# Substitutions in a nanobody against a DUF1059 protein

The surface covered by this nanobody was largely hydrophobic, spanning helix, strand and loop, with charged residues alongside. It belongs to a DUF1059 domain-containing protein from the Parcubacteria group, and the sequence used may be one domain of that protein.

Target sequence: MSENKELKEAFKLTCHDVGVDCDVEFIGKDFEEIMKKASVHAAAEHNLPIIPPNIMKKCALALRGIYLDENGNEVKK

Starting nanobody (VHH): EVQLVESGGGLVQAGGSLRLSCVASGIISSSGAYAWYRQPPGNERDWVATILGGYTVYADSVKGRFTVSRDNAKNTLYLQMNSLEPEDTATYYCWDKRRDIWGQGTLVTVSS

Co-folded model of the target and the binder:
Amino acid sequence: MSENKELKEAFKLTCHDVGVDCDVEFIGKDFEEIMKKASVHAAAEHNLPIIPPNIMKKCALALRGIYLDENGNEVKK
Amino acid sequence: EVQLVESGGGLVQAGGSLRLSCVASGIISSSGAYAWYRQPPGNERDWVATILGGYTVYADSVKGRFTVSRDNAKNTLYLQMNSLEPEDTATYYCWDKRRDIWGQGTLVTVSS
Repeated sequence: MSENKELKEAFKLTCHDVGVDCDVEFIGKDFEEIMKKASVHAAAEHNLPIIPPNIMKKCALALRGIYLDENGNEVKK
Repeated sequence: EVQLVESGGGLVQAGGSLRLSCVASGIISSSGAYAWYRQPPGNERDWVATILGGYTVYADSVKGRFTVSRDNAKNTLYLQMNSLEPEDTATYYCWDKRRDIWGQGTLVTVSS
């Protein structure tokens, strides 16, 4: 029987959130971690070595809070 | 239960300044995501500013005039509003994006 466990707080961003036709999702503890992951992906897969300010704004506005279970899977609260 | 309470609103003349506060009963985190919105009389709620750690972003209509900030020790978000215009008249709300919790709002009226 599962004991009372606290869900991990995290944030999520997807390529679709900023208008890119891409199914990749980014999960991190904060905006900085997510943007590091997104930057690597954008440089490698979308030929975008530097994220422009207008895309950065879209990322910031689209970012949403999520909760993760002990296995790292997103759960709804 | 976590609550957000805005304050600092009032009547101010065009060209004036006000500083709004949003005090949280829970923790305001440097890793959290918070925003200010406003609702002009008879209109829908409009986005004003967002703060994510060290990153801030503003609606075009307030950019250069409004500044959002955070004091984690006091569990308080601030919105500094300068060069106020009558079009800034609205009820201002703070929002905790992670928890989807809104404050009750504080009224700002800017007279010409």

All structures and outcomes here reflect how a computer model saw the interface, and none came from an experiment. Numbering is sequential along each chain and follows no antibody scheme.

At the start, binder L52 and Y55 in CDR2 lay against target F31 and A60. Binder W47 in the framework covered target K57 and L61, while binder A33 in CDR1 and R98 in CDR3 met target F11. Each design was compared with its parent sequence, the best one up to that point.

## Y55H

Changing Y to H at position 55 reduced predicted binding. The tyrosine had rested against target F31, M56 and A60, and the histidine design could not be placed reliably. A smaller, more polar ring probably covered this hydrophobic patch less well.

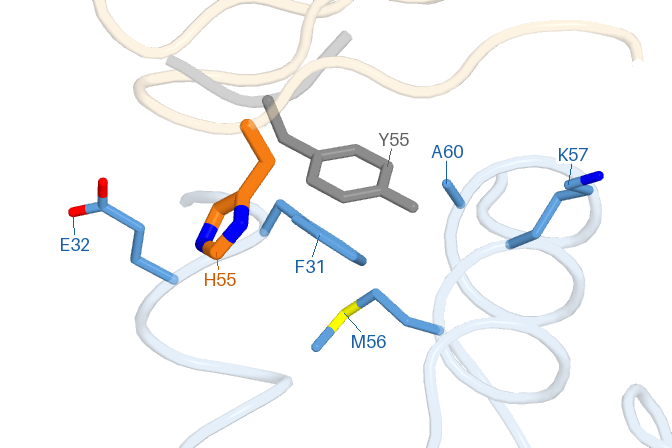
Y55H near target F31, M56 and A60, with the old side chain gray, the new one orange and target residues blue. These views use one predicted model apiece and draw its polar contacts as dashes; the text follows the consensus of the predictions, so the two can differ.

## G32R and Y58I

With G to R at position 32 and Y to I at position 58, the design ranked far worse. The original residues had only grazed target F11 and K57, respectively. No dependable complex emerged, and such light contacts do not explain the loss.

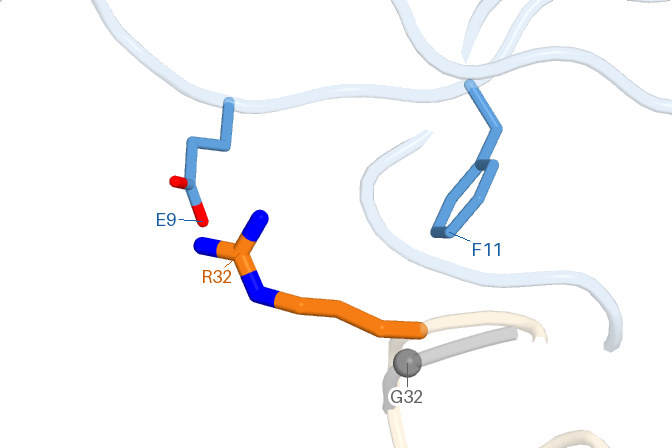
G32R overlaid on the parent's pose, near target E9 and F11.

## L52Y and Y58W

L to Y at position 52, together with Y to W at position 58, greatly reduced predicted binding. The leucine had fitted among target F31, A60 and L63, where a tyrosine might be too bulky. The new arrangement was uncertain, however, and the tryptophan could also have contributed.

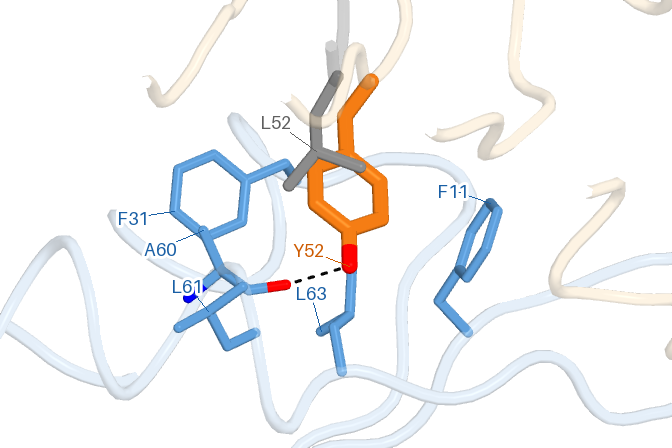
L52Y among target F31, A60 and L63.

## A33L and L52R

The design with A to L at position 33 and L to R at position 52 underperformed badly in silico. Its placement was unresolved. Arginine may have brought charge into the nonpolar patch around target F31, or leucine may have crowded target F11 where alanine had fitted.

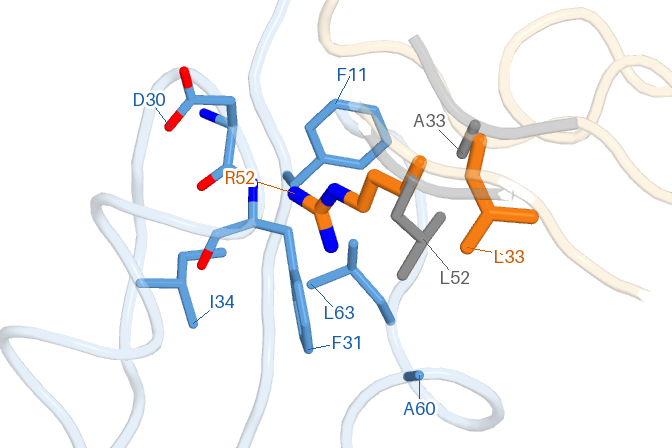
L52R and A33L overlaid on the parent's pose, near target F11, F31 and L63.

## Y55I and R98G

Substituting Y to I at position 55 and R to G at position 98 gave a far worse ranking. Binder R98 had lain against target F11, formed a salt bridge with target E9 and hydrogen-bonded to the backbone of target A10. No reliable complex was found, plausibly because that side chain and the aromatic ring at position 55 disappeared together.

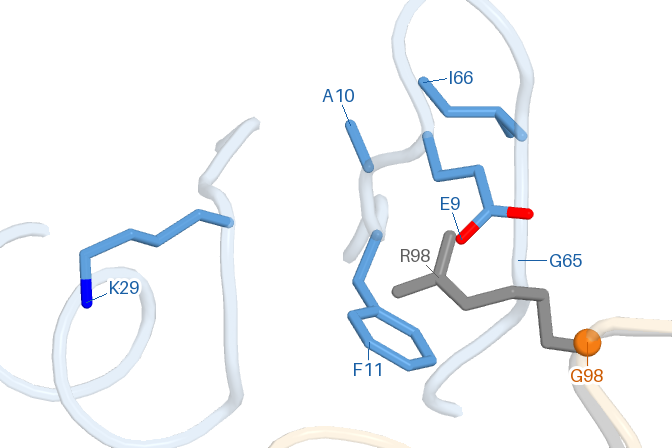
R98G overlaid on the parent's pose, beside target E9, A10 and F11.

## K97W and R98H

Predicted binding fell sharply with K to W at position 97 and R to H at position 98. The lysine had only brushed target A60, L61 and L63. Tryptophan may have lacked room there, and a mostly neutral histidine would hardly preserve the salt bridge to target E9, but the structure was too uncertain to tell.

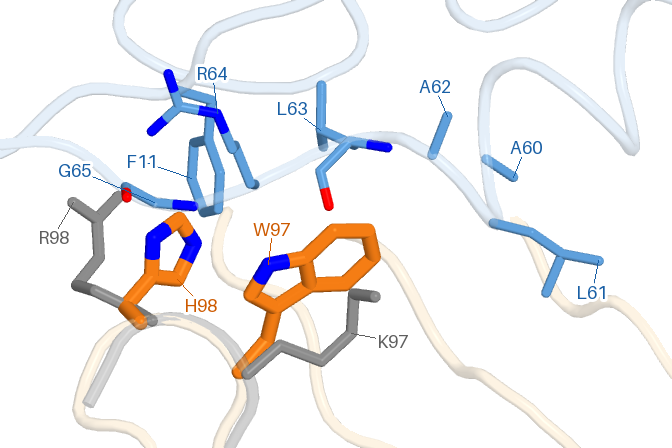
K97W and R98H overlaid on the parent's pose, near target F11, L61 and L63.

## A33L and L52A

Pairing A to L at position 33 with L to A at position 52 ranked worse. The model settled on no clear complex. Alanine probably could not fill the space among target F31, A60 and L63, though added bulk beside target F11 may also have mattered.

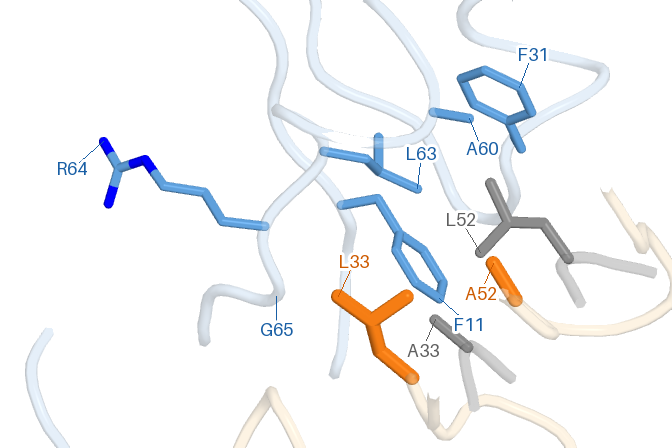
L52A and A33L near target F11, F31, A60 and L63.

## Y55W and R98V

A design carrying Y to W at position 55 and R to V at position 98 was predicted to bind far worse. It could not be positioned with confidence. Valine cannot pair with the charge of target E9, and tryptophan may have been oversized beside target F31 and M56.

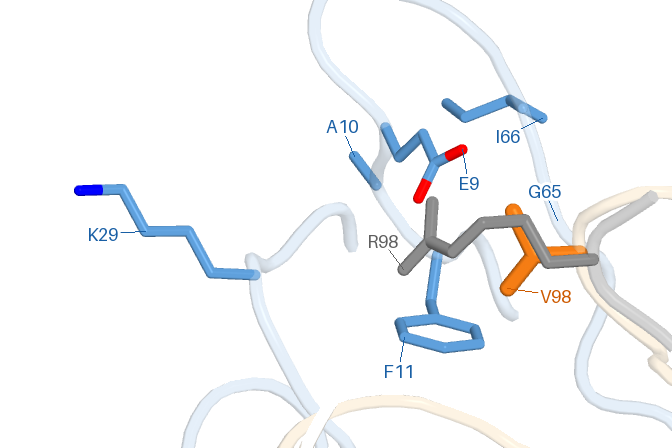
R98V beside target E9, A10 and F11.

## G32K

G to K at position 32 improved predicted binding. The glycine had lightly touched target F11, and the lysine made no consistent contact. Elsewhere, binder K97 now packed against target L63, suggesting an indirect benefit through the seating of the loops. This design became the parent sequence.

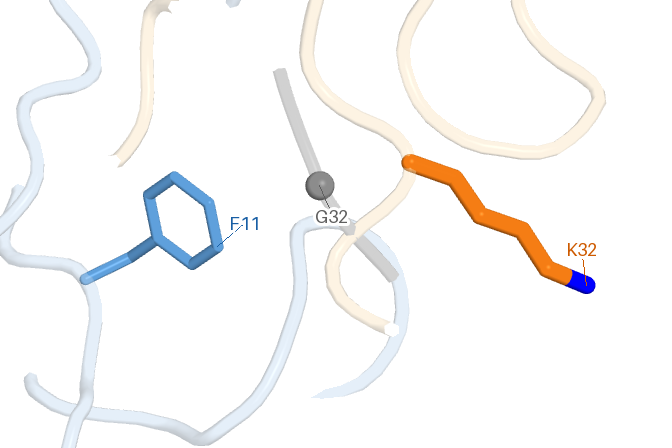
G32K near target F11.

## S29D and R99H

Predicted binding was essentially unchanged by S to D at position 29 and R to H at position 99. The arginine's salt bridge to target E9 gave way to faint histidine contacts with target E9, Y67 and K77. Aspartate, replacing a serine with no regular contact, put a like charge near that same glutamate. Both changes looked unfavorable, so the contacts do not explain the tie. The parent sequence was retained.

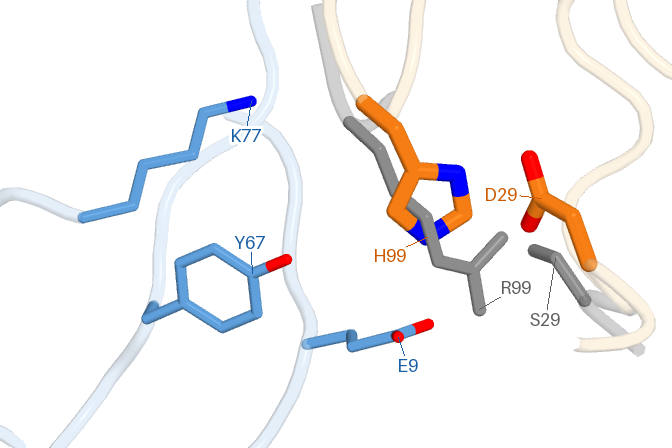
R99H and S29D near target E9, Y67 and K77.

## Y58E and R99H

With Y to E at position 58 and R to H at position 99, the design ranked about level with the parent sequence and was not adopted. Glutamate skimmed target K57 just as tyrosine had. Histidine hydrogen-bonded to target E9, perhaps making up for the lost salt bridge.

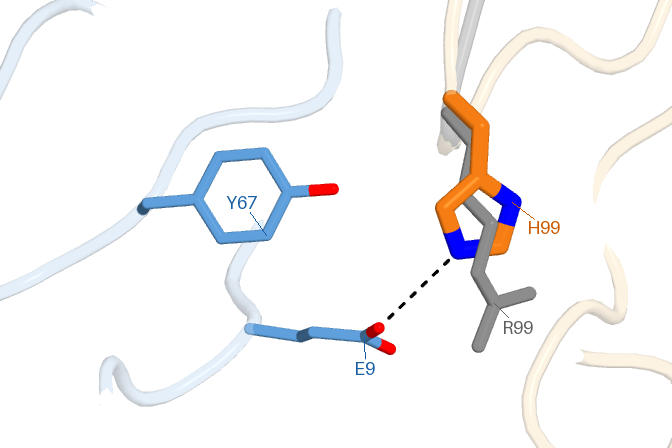
R99H beside target E9 and Y67.

## I28T and R99H

The combination of I to T at position 28 and R to H at position 99 outperformed the parent sequence in silico. A hydrogen bond again replaced the salt bridge to target E9, while neither residue at position 28 made a lasting contact. The histidine's earlier pairings had been neutral, so threonine may have helped indirectly, but it was never tested alone. Both substitutions were carried forward.

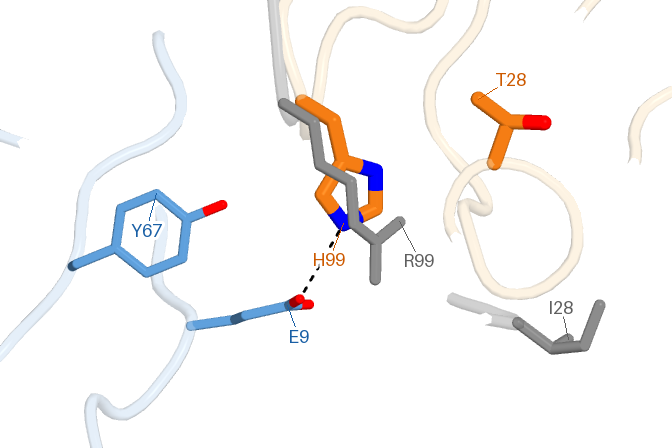
R99H and I28T, shown with target E9 and Y67.

## A33G and K97R

A to G at position 33 plus K to R at position 97 ranked far worse. In the parent sequence, binder K97 now hydrogen-bonded to the backbone of target L61 and L63, and binder A33 still met target F11. Either contact could have suffered, but there was no trustworthy structure to show which.

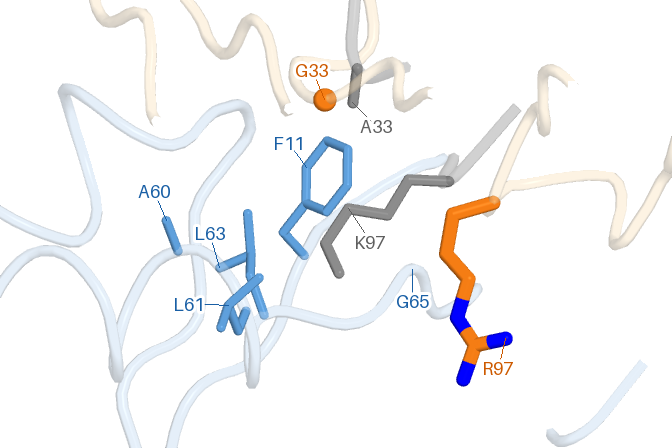
K97R and A33G overlaid on the parent's pose, near target F11, L61 and L63.

## K97R

On its own, K to R at position 97 strongly reduced predicted binding. Arginine bonded to the backbone of target A60 but lost the bonds to target L61 and L63, along with the packing on the latter. New contacts from binder K32 to target F11 and binder H99 to target E9 did not compensate. Since charge was conserved, the site appeared to depend on the shape of lysine's compact amino tip.

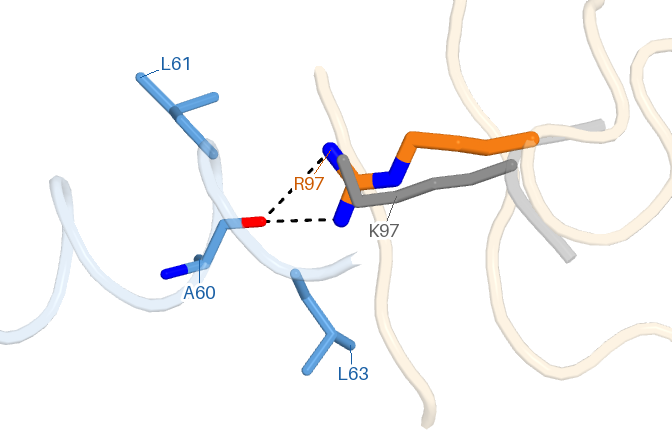
K97R beside target A60, L61 and L63.

## A33G and R98M

The design with A to G at position 33 and R to M at position 98 was predicted to bind better, and it became the parent sequence. Methionine lay along target E9, A10 and F11, giving up arginine's salt bridge and its backbone bond to target I66. Glycine scarcely reached target F11, but binder K32 now packed against that ring and target D30. Binder K97 added a backbone bond to target A60, while binder D60 lost a salt bridge to target K57. The pair may have let the loops settle more snugly, though neither substitution can be credited alone.

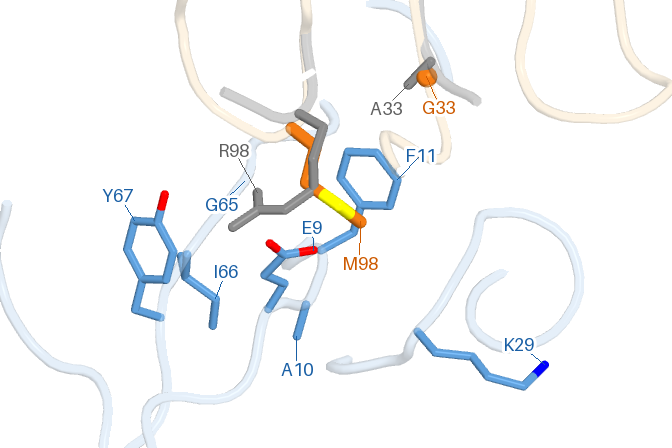
R98M and A33G near target E9, A10 and F11.

## L52K and Y55M

Predicted binding dropped steeply after L to K at position 52 and Y to M at position 55. Both original residues had covered target F31 and A60, and the tyrosine by now also bonded to the backbone of target K57. No clear complex emerged; burying a charge and removing the tyrosine's ring and hydroxyl were both plausible costs.

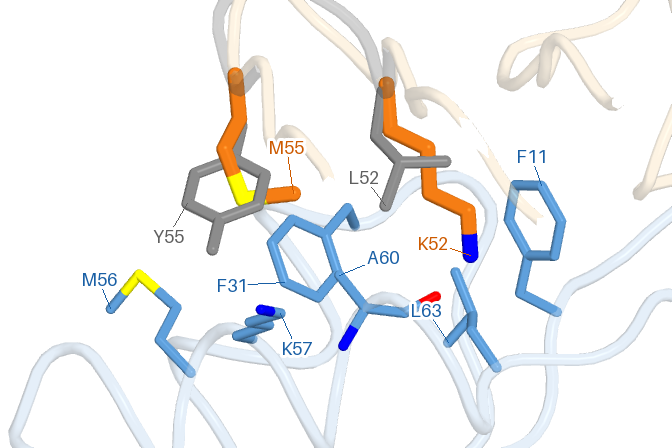
Y55M and L52K overlaid on the parent's pose, near target F31, K57 and A60.

## K97P

Changing K to P at position 97 ranked far worse. The binder's placement became uncertain. Proline has no amino tip to reach the backbone of target A60, L61 and L63, and its ring may also have distorted CDR3.

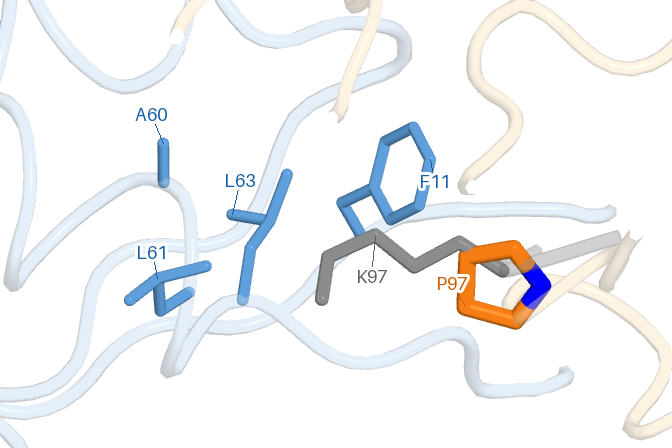
K97P overlaid on the parent's pose, beside target A60, L61 and L63.

## Y55K and D100Y

Y to K at position 55 with D to Y at position 100 underperformed by a wide margin in silico. No reliable arrangement was found. The aspartate had only brushed target K77, so losing the ring against target F31, M56 and A60 seemed the likelier cause.

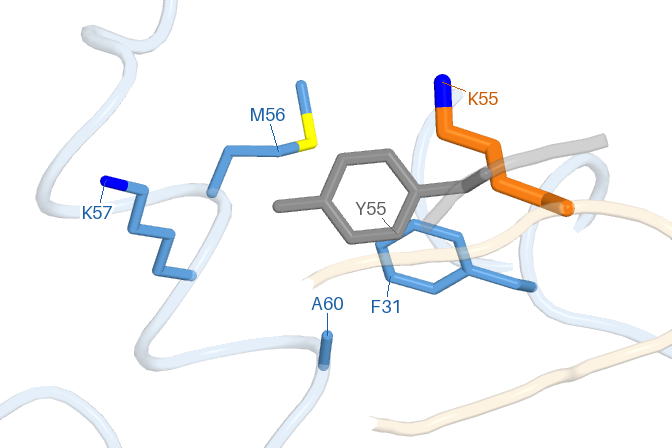
Y55K near target F31, M56, K57 and A60.

## K32I and K97M

With K to I at position 32 and K to M at position 97, the design was predicted to bind much worse. Its position on the target was unresolved. Methionine approaches lysine in length, but its side chain cannot donate hydrogen bonds to the target backbone. Isoleucine may also have disturbed the contacts with target F11 and D30.

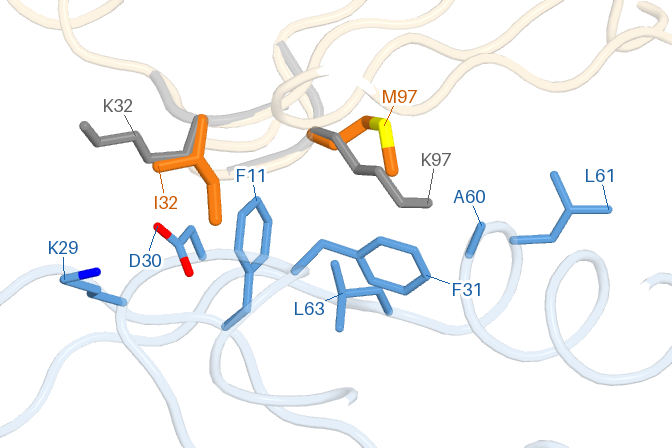
K97M and K32I overlaid on the parent's pose, near target F11, D30, L61 and L63.

## The resulting design and what the target favors

Best design overall: EVQLVESGGGLVQAGGSLRLSCVASGITSSSKGYAWYRQPPGNERDWVATILGGYTVYADSVKGRFTVSRDNAKNTLYLQMNSLEPEDTATYYCWDKMHDIWGQGTLVTVSS

It carried I28T, G32K, A33G, R98M and R99H and ranked far better than the start, with an interface predicted at moderate confidence.

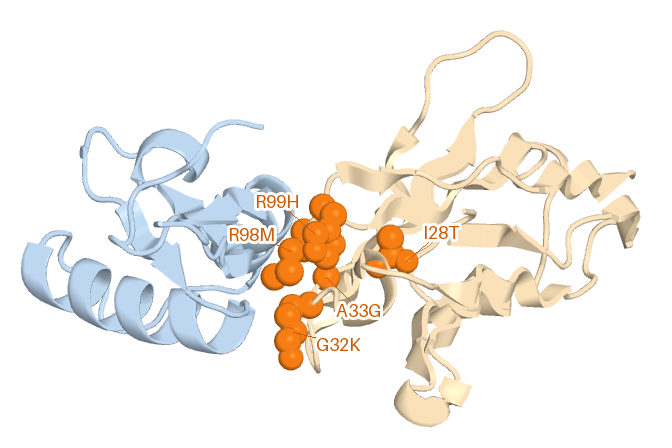
The whole final complex, with the target pale blue, the binder pale orange and side chains that differ from the start as orange spheres.

The predictions favored hydrophobic cover over target F31 and A60, supplied by leucine at binder position 52 and tyrosine at 55. Binder W47 and V57 extended the contact to target K57 but were never varied. They also favored lysine at binder position 97, bonded to the backbone of target A60, L61 and L63.

Around target E9 and F11, the preferred binder combination was K32 and M98 for packing, a minimal G33, and H99 for hydrogen bonding, with no salt bridge required. Of these, only K32 was tested alone.

The predictions argued against replacing binder K97, even with arginine, and against charged, smaller or bulkier residues at binder positions 52 and 55, although most of that evidence came from paired substitutions.